Mutations in a minibinder against a Pseudomonas thioesterase domain-containing protein

Target sequence: MYAHKFHRRAGDPNDLAGKIRLICFASSVGEQVQFRRWSSQLSDHIELLAVDTPMFAQLSGAEALPALIERLSTYLGSPHALFAQGASGAVAYQVAEAAQRRFPGCTRHVFVSSCNAPEPSDPALNIPLTVLYPAGAATALASWRDYNHRELELIELPNPQPGDSRGQQRLLQIINTHLGLLSL

Starting binder, 65 residues: MKKKEVIIIRFPLRKNPDGSLSLVITVIAFEEDEDVDDEEFLEAVKKNTDDEEYIEEIEEALKAN

Structure prediction before any mutation:
């Protein structure tokens, strides 16, 4: 049956058990490099995968989404979490919805930063969702106010200052904490 | 040291001779030690793709940050 296990439980050093992929949707090569540099600051159980999606916005998502899901299917069939910033938030949400249907239980968490709430969809996501926003981002926060999701968490990050890494450090701490609990 | 799988999935847009656009899916995959520096990372990318425009973009992004 579909409950047949391909994945071993957490704590087995010889397979994917106890590890989780963080799939990050980059809208630029600069973001891709940024995400790669996160790898050394993430817990050892978190394996980062960067997906370059700048063309997604130009092709109106719908045409690119099936191709993206098919290419990601190997990774979506194993424990993973999703991360996106800004305009890429819509991509992360769409991927989560598709993964929930095709690979139930494999998407453990969705993190979106500095982005607006997606248009309501049916069915709603049944995956923990953490929304990160910088101080003063009233427009992004307002779009989430009416978004009813049972496992929705809204977290304000420190307002960025030139040369101030506190926002990034806090974001990585949140990711490590949320995905560390999933690994245990 | 622990090795880490690096997987980069790109969807570059290519313009066809007839003016239409094509989506080309490219995967760059390799293993590296978790603690490699930016120069070693760049060299690994160069060994695993011949996309010169992408390599140049990576170089510029690494210098900017």
């Amino acid at each position: 049956m579909y409950a047949h296990k391909f994945h071993r439980r957490a704590g087995d050093p010889n397979d994917l058990a106890g590890k989780i992929r963080l799939i990050c949707f980059a809208s630029s090569v600069g973001e891709q490099v940024q995400f790669r540099r996160w790898s050394s600051q993430l817990s050892d159980h978190i394996e980062l995968l960067a997906v370059d999606t700048p063309m997604f916005a130009q092709l109106s998502g719908a045409e690119a989404l099936p191709a993206l899901i098919e290419r990601l299917s190997t990774y979506l069939g194993s424990p993973h979490a999703l991360f996106a910033q800004g305009a890429s938030g819509a991509v992360a949400y769409q991927v989560a919805e598709a993964a929930q249907r095709r690979f139930p239980g494999c998407t453990r968490h969705v993190f979106v930063s500095s982005c607006n709430a997606p248009e309501p969809s049916d069915p709603a996501l049944n995956i923990p969702l953490t929304v990160l926003y910088p101080a003063g981002a009233a427009t992004a926060l307002a779009s989430w106010r009416d978004y009813n999701h049972r496992e929705l968490e809204l977290i304000e990050l420190p307002n960025p200052q030139p040369g101030d890494s506190r926002g990034q450090q806090r974001l990585l701490q949140i990711i490590n904490t949320h995905l560390g609990l999933l690994s245990l | 040291m622990k090795k880490k799988e690096v997987i980069i999935i790109r969807f570059p847009l290519r313009k066809n001779p007839d003016g239409s656009l094509s989506l080309v899916i490219t995967v760059i995959a390799f293993e590296e030690d978790e603690d490699v520096d930016d120069e070693e990372f760049l060299e690994a990318v160069k060994k695993n793709t011949d996309d010169e425009e992408y390599i140049e973009e990576i170089e510029e992004a690494l210098k900017a940050n």

The site comprises a target strand, I46 to T53, and the surrounding helices, which present hydrophobic side chains (V29, V33, M55, L68) and arginines (R36, R37, R71). The binder's first strand pairs with the target strand, while its helices cover the region from target V29 to R37. All structures and outcomes here come from prediction, and no binding was measured.

Round 1. D38E is predicted to strengthen binding relative to the starting design. In the binder's first helix, D38 forms salt bridges with target R36 and R37, whereas the longer glutamate pairs only with R37. The charge is preserved, but the contacts do not explain the gain. This variant becomes the running best.

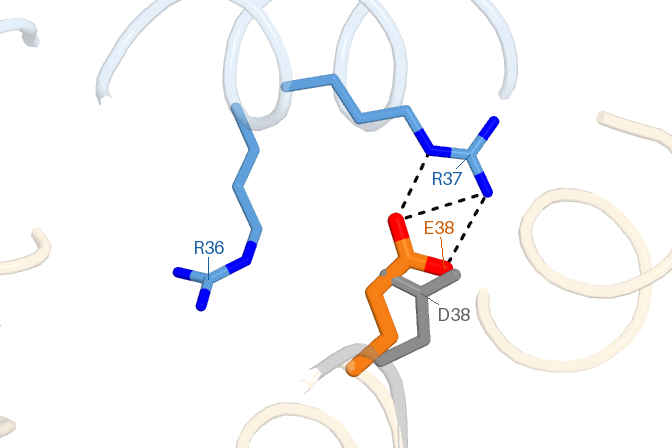
D38E near target R36 and R37, with the old side chain in gray, the new one in orange and target residues in blue. Dashes in these pictures mark polar contacts in a single prediction; only those that persist from model to model count as bonds in the text.

Round 2. L23F/F41I is predicted to weaken binding sharply and is discarded. In the running best, L23 of the binder's third strand touches target M55 and L59, and F41 of its first helix lies against target R36. The variant cannot be placed reliably. Crowding at position 23 or loss of the flat ring at 41 could be responsible.

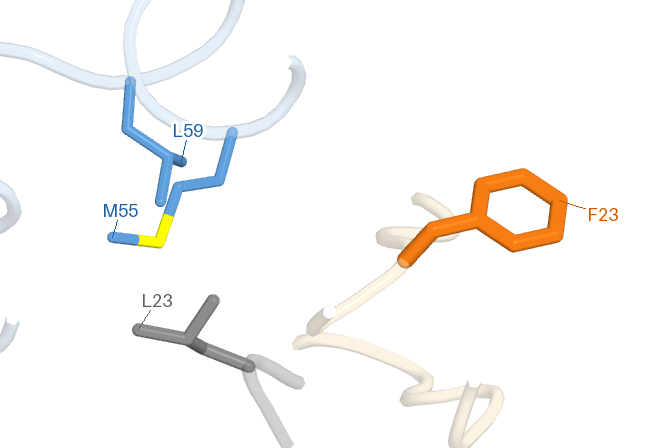
L23F overlaid on the earlier design's pose, with target M55 and L59.

Round 3. E38P/I58L is predicted to diminish binding greatly, and neither mutation is kept. No dependable complex emerges. Proline removes the charge that pairs with target R37 and may distort the first helix, while leucine reshapes a second-helix side chain that meets target V29. Their effects cannot be separated.

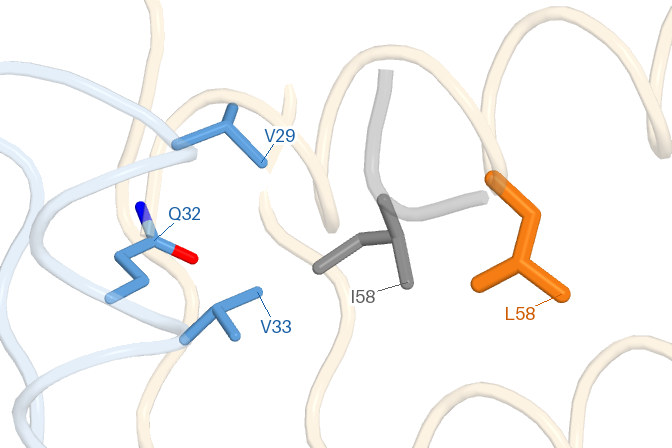
I58L overlaid on the earlier design's pose, beside target V29, Q32 and V33.

Round 4. With I9K/F41Q, binding is predicted to weaken severely, so the running best stands. Binder I9 lies in the paired strand, hydrogen bonding through its backbone to target A50 and D52 and nestling against L49, V51 and Y75. Lysine would bring a charge into that hydrophobic patch, and glutamine removes the ring beside target R36. Either could explain why the variant's position is uncertain.

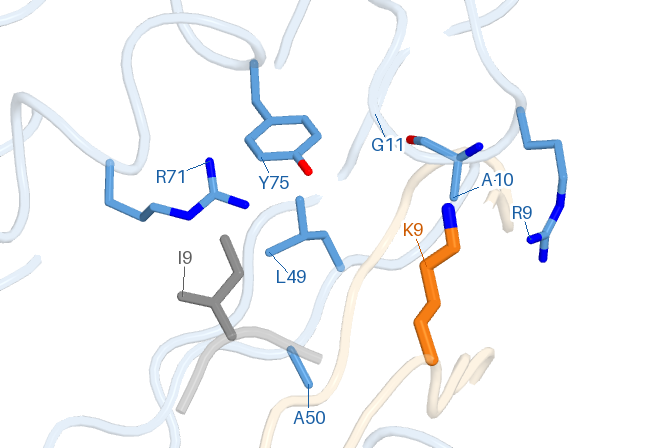
I9K overlaid on the earlier design's pose, with nearby target residues including L49, A50, R71 and Y75.

Round 5. F11D/L13Q is predicted to diminish binding drastically and is dropped. Binder F11, in the loop after the first strand, sits among target V51, M55, L68 and R71, while L13 in the second strand reaches target Q58 and L59. Both replacements are polar, and the loss of hydrophobic cover probably explains why no credible binding mode remains.

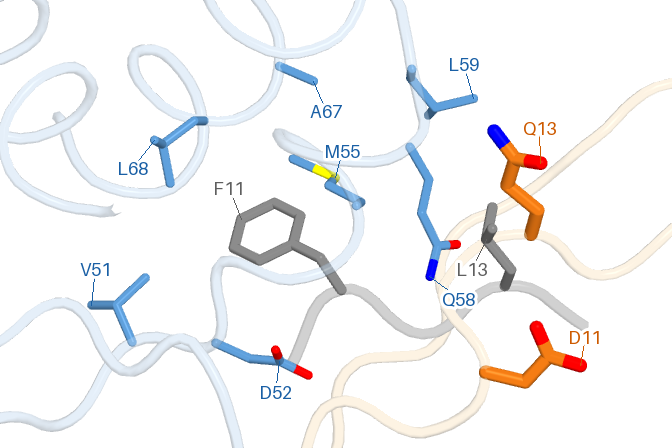
F11D/L13Q overlaid on the earlier design's pose, with target residues including V51, M55, Q58, L59 and L68.

Round 6. E32L alone is predicted to weaken binding greatly and is set aside. E32, on the binder's third strand, forms a salt bridge with target R36 that leucine cannot make. The variant has no reliable placement, suggesting that this arginine needs an acidic partner here.

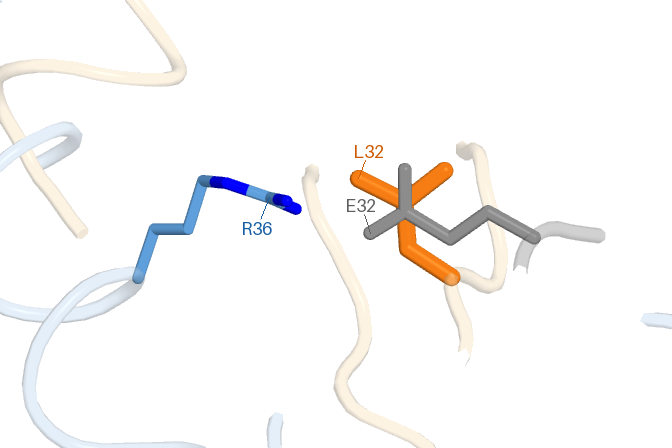
E32L overlaid on the earlier design's pose, next to target R36.

Round 7. F41Q, now on its own, is predicted to diminish binding steeply and is not retained. Without the binder's ring against target R36, the complex becomes uncertain. An aromatic face suits arginine's flat, charged group and may also support the binder's fold. This mutation could account for round 4 by itself, leaving the effect of I9K unknown.

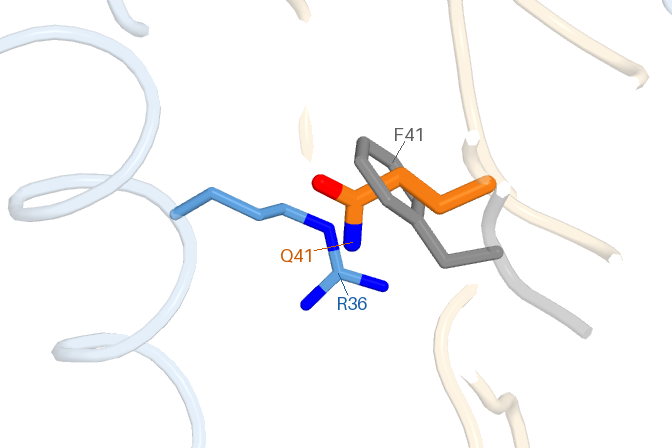
F41Q beside target R36.

Round 8. For E57N, binding is predicted to weaken markedly, and the glutamate stays. Both side chains touch target V29 from the binder's second helix. Elsewhere, binder N65 gains contact with target R37, and binder K4 leaves the like-charged target R36. These changes do not explain so large a loss.

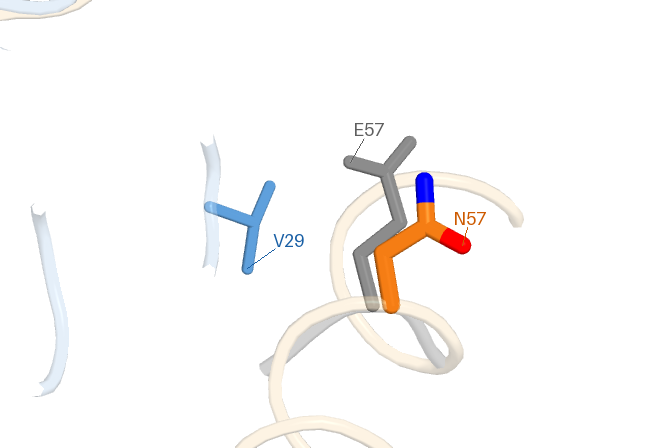
E57N beside target V29.

Round 9. I9R/R10H is predicted to weaken binding heavily and is not carried forward. Arginine replaces the binder isoleucine that meets target L49, V51 and Y75, while histidine replaces the neighboring arginine that forms a salt bridge with target D52. The prediction settles on no trustworthy arrangement, and this round alone cannot assign the cause.

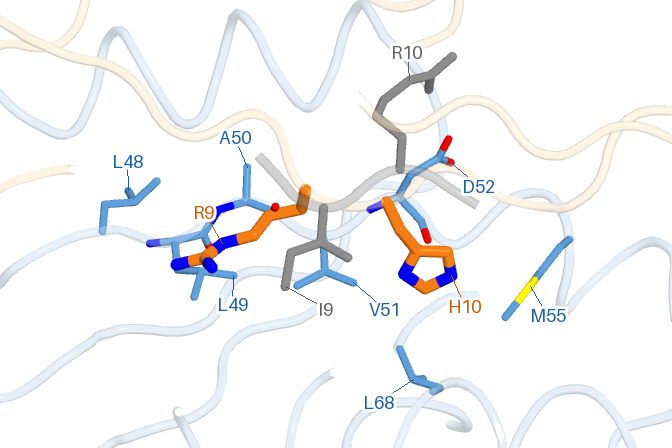
I9R/R10H overlaid on the earlier design's pose, with target L48 to D52, M55 and L68.

Round 10. R10H/V27T is predicted to boost binding substantially and becomes the running best. Binder H10 exchanges the salt bridge with target D52 for a hydrogen bond and also touches target P54. On the third strand, T27 keeps valine's shape and its contact with target R71, adding a hydrogen bond to that arginine. Binder K4 also gains hydrogen bonds to the backbone of target S39 and L42. Neither mutation can take sole credit, but the tolerance of H10 points to I9R as the likelier problem in round 9.

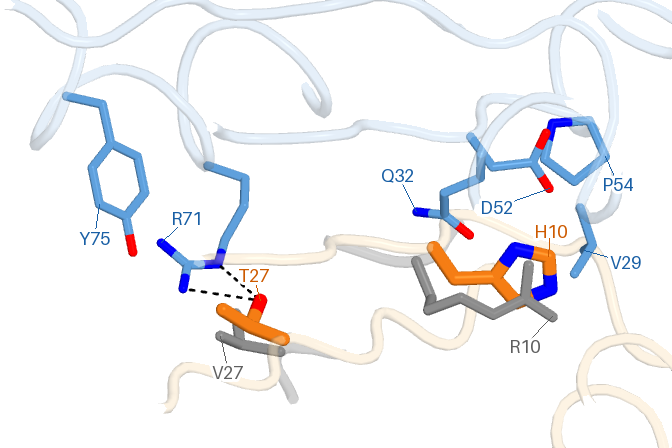
R10H/V27T with target V29, Q32, D52, P54, R71 and Y75.

Round 11. I7T/E38D is predicted to strengthen binding further, and both mutations are adopted. In the binder's first strand, T7 retains the backbone hydrogen bonds to target L48 and A50 and the contact with L49, but loses Y75. Threonine's branched shape suits a strand, which may explain why the pairing survives. Restored D38 again bridges both target R36 and R37. Since the opposite exchange was favored in round 1, the gain may come from T7 or from the changed surroundings.

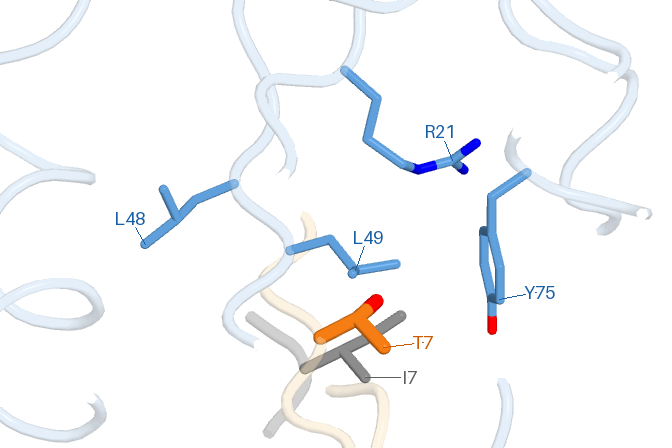
I7T with target R21, L48, L49 and Y75.

Round 12. D38S is predicted to diminish binding severely, leaving the running best unchanged. Serine cannot replace the binder aspartate's salt bridges with target R36 and R37, and the variant finds no convincing position. Aspartate and glutamate both serve here, so the negative charge appears to matter more than side-chain length.

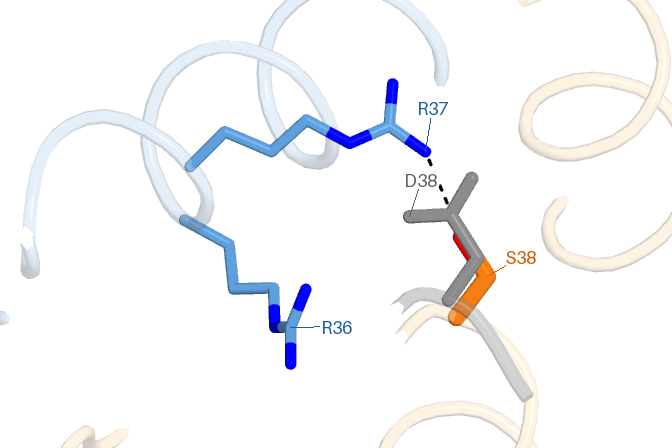
D38S near target R36 and R37.

Round 13. E5H/I8V, both in the binder's first strand, is predicted to weaken binding and is not kept. H5 touches target R9 and E47, removing the like-charge pairing with E47 but also the salt bridge with target R21. The shorter V8 only grazes target Q32, which I8 contacts well. Binder K4 gains a salt bridge with target D44 but loses hydrogen bonds to the S43 and I46 backbone. Any of these losses could contribute.

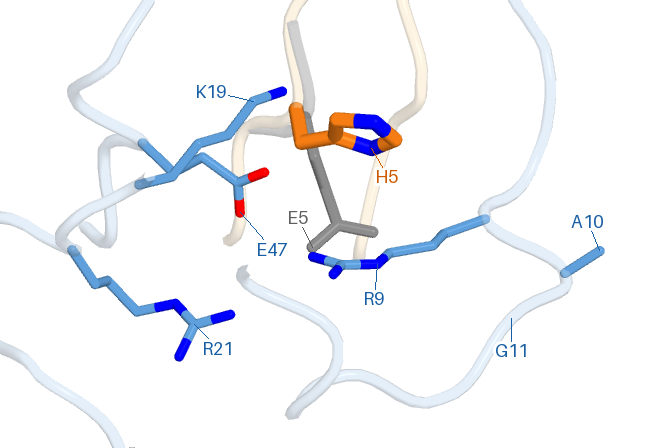
E5H with nearby target residues including R9, R21 and E47.

Round 14. Under S20G/E57M, binding is predicted to weaken dramatically, and the pair is discarded. Binder S20, in the third strand, has no consistent target contact, although glycine could loosen the fold. M57 replaces the glutamate beside target V29, and the complex is too uncertain to interpret. As in round 8, a variant lacking that acid fares poorly, but here the cause is not isolated.

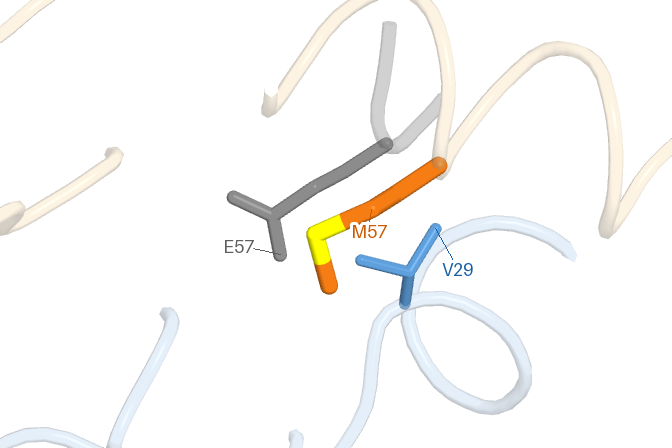
E57M beside target V29.

Round 15. F41Y is predicted to diminish binding by a wide margin, so phenylalanine stays. The tyrosine still lies against target R36 and adds a hydrogen bond to target Q32. However, binder I9 loses its backbone hydrogen bond to Q32, H10 leaves target P54, and F11 loses its backbone pairing with target M55. The added hydroxyl may disturb the seating of the neighboring strand and loop.

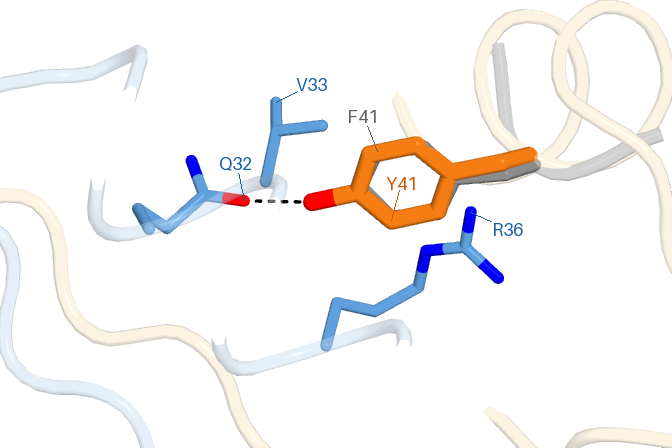
F41Y with target Q32, V33 and R36.

Round 16. A61S is predicted to leave binding essentially unchanged and is not adopted. In the binder's second helix, alanine touches target V29 and V33, whereas serine hydrogen bonds to the backbone of target G30. The polar gain plausibly offsets the lost hydrophobic contact.

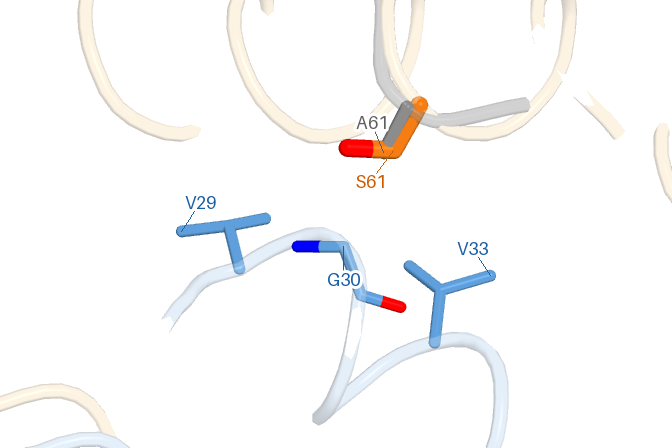
A61S with target V29, G30 and V33.

The best design overall is that of round 11, which differs from the start by I7T/R10H/V27T. Its modelled interface is confident, and it is predicted to bind much more strongly than the starting design.

Final binder: MKKKEVTIIHFPLRKNPDGSLSLVITTIAFEEDEDVDDEEFLEAVKKNTDDEEYIEEIEEALKAN

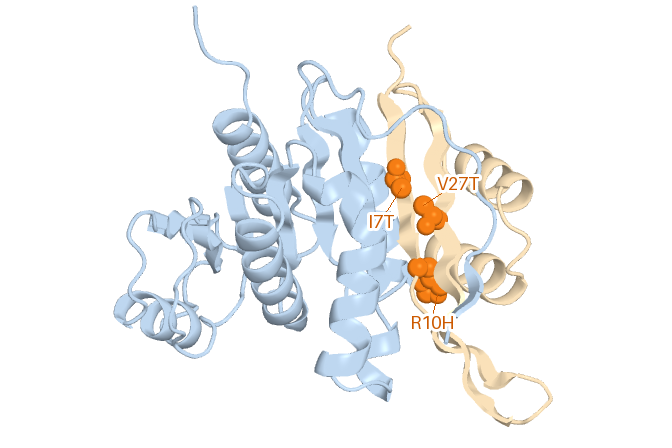
The final complex, with the target in pale blue, the binder in pale orange and side chains that differ from the start as orange spheres.

For this target, the predictions favor a binder strand whose backbone pairs with target L48, A50 and D52, with hydrophobic binder residues I9, F11 and L13 covering the surface from target L49 to L59 and reaching L68 and Y75. Charged or polar replacements at these positions are disfavored, although all were tested alongside another mutation. Threonine is accommodated at binder position 7, and the combination of H10 and T27 is favored, offering hydrogen bonds to target D52 and R71.

The clearest single-mutation evidence concerns target R36 and R37. Here the predictions favor acids at binder positions 32 and 38 and phenylalanine at 41, where even tyrosine is costly. Beside target V29, they favor glutamate at binder position 57, for reasons the contacts leave open, and accept alanine or serine at 61. The changes to avoid are neutralizing these acids, altering F41, and adding a hydrogen bond at the expense of the backbone pairing.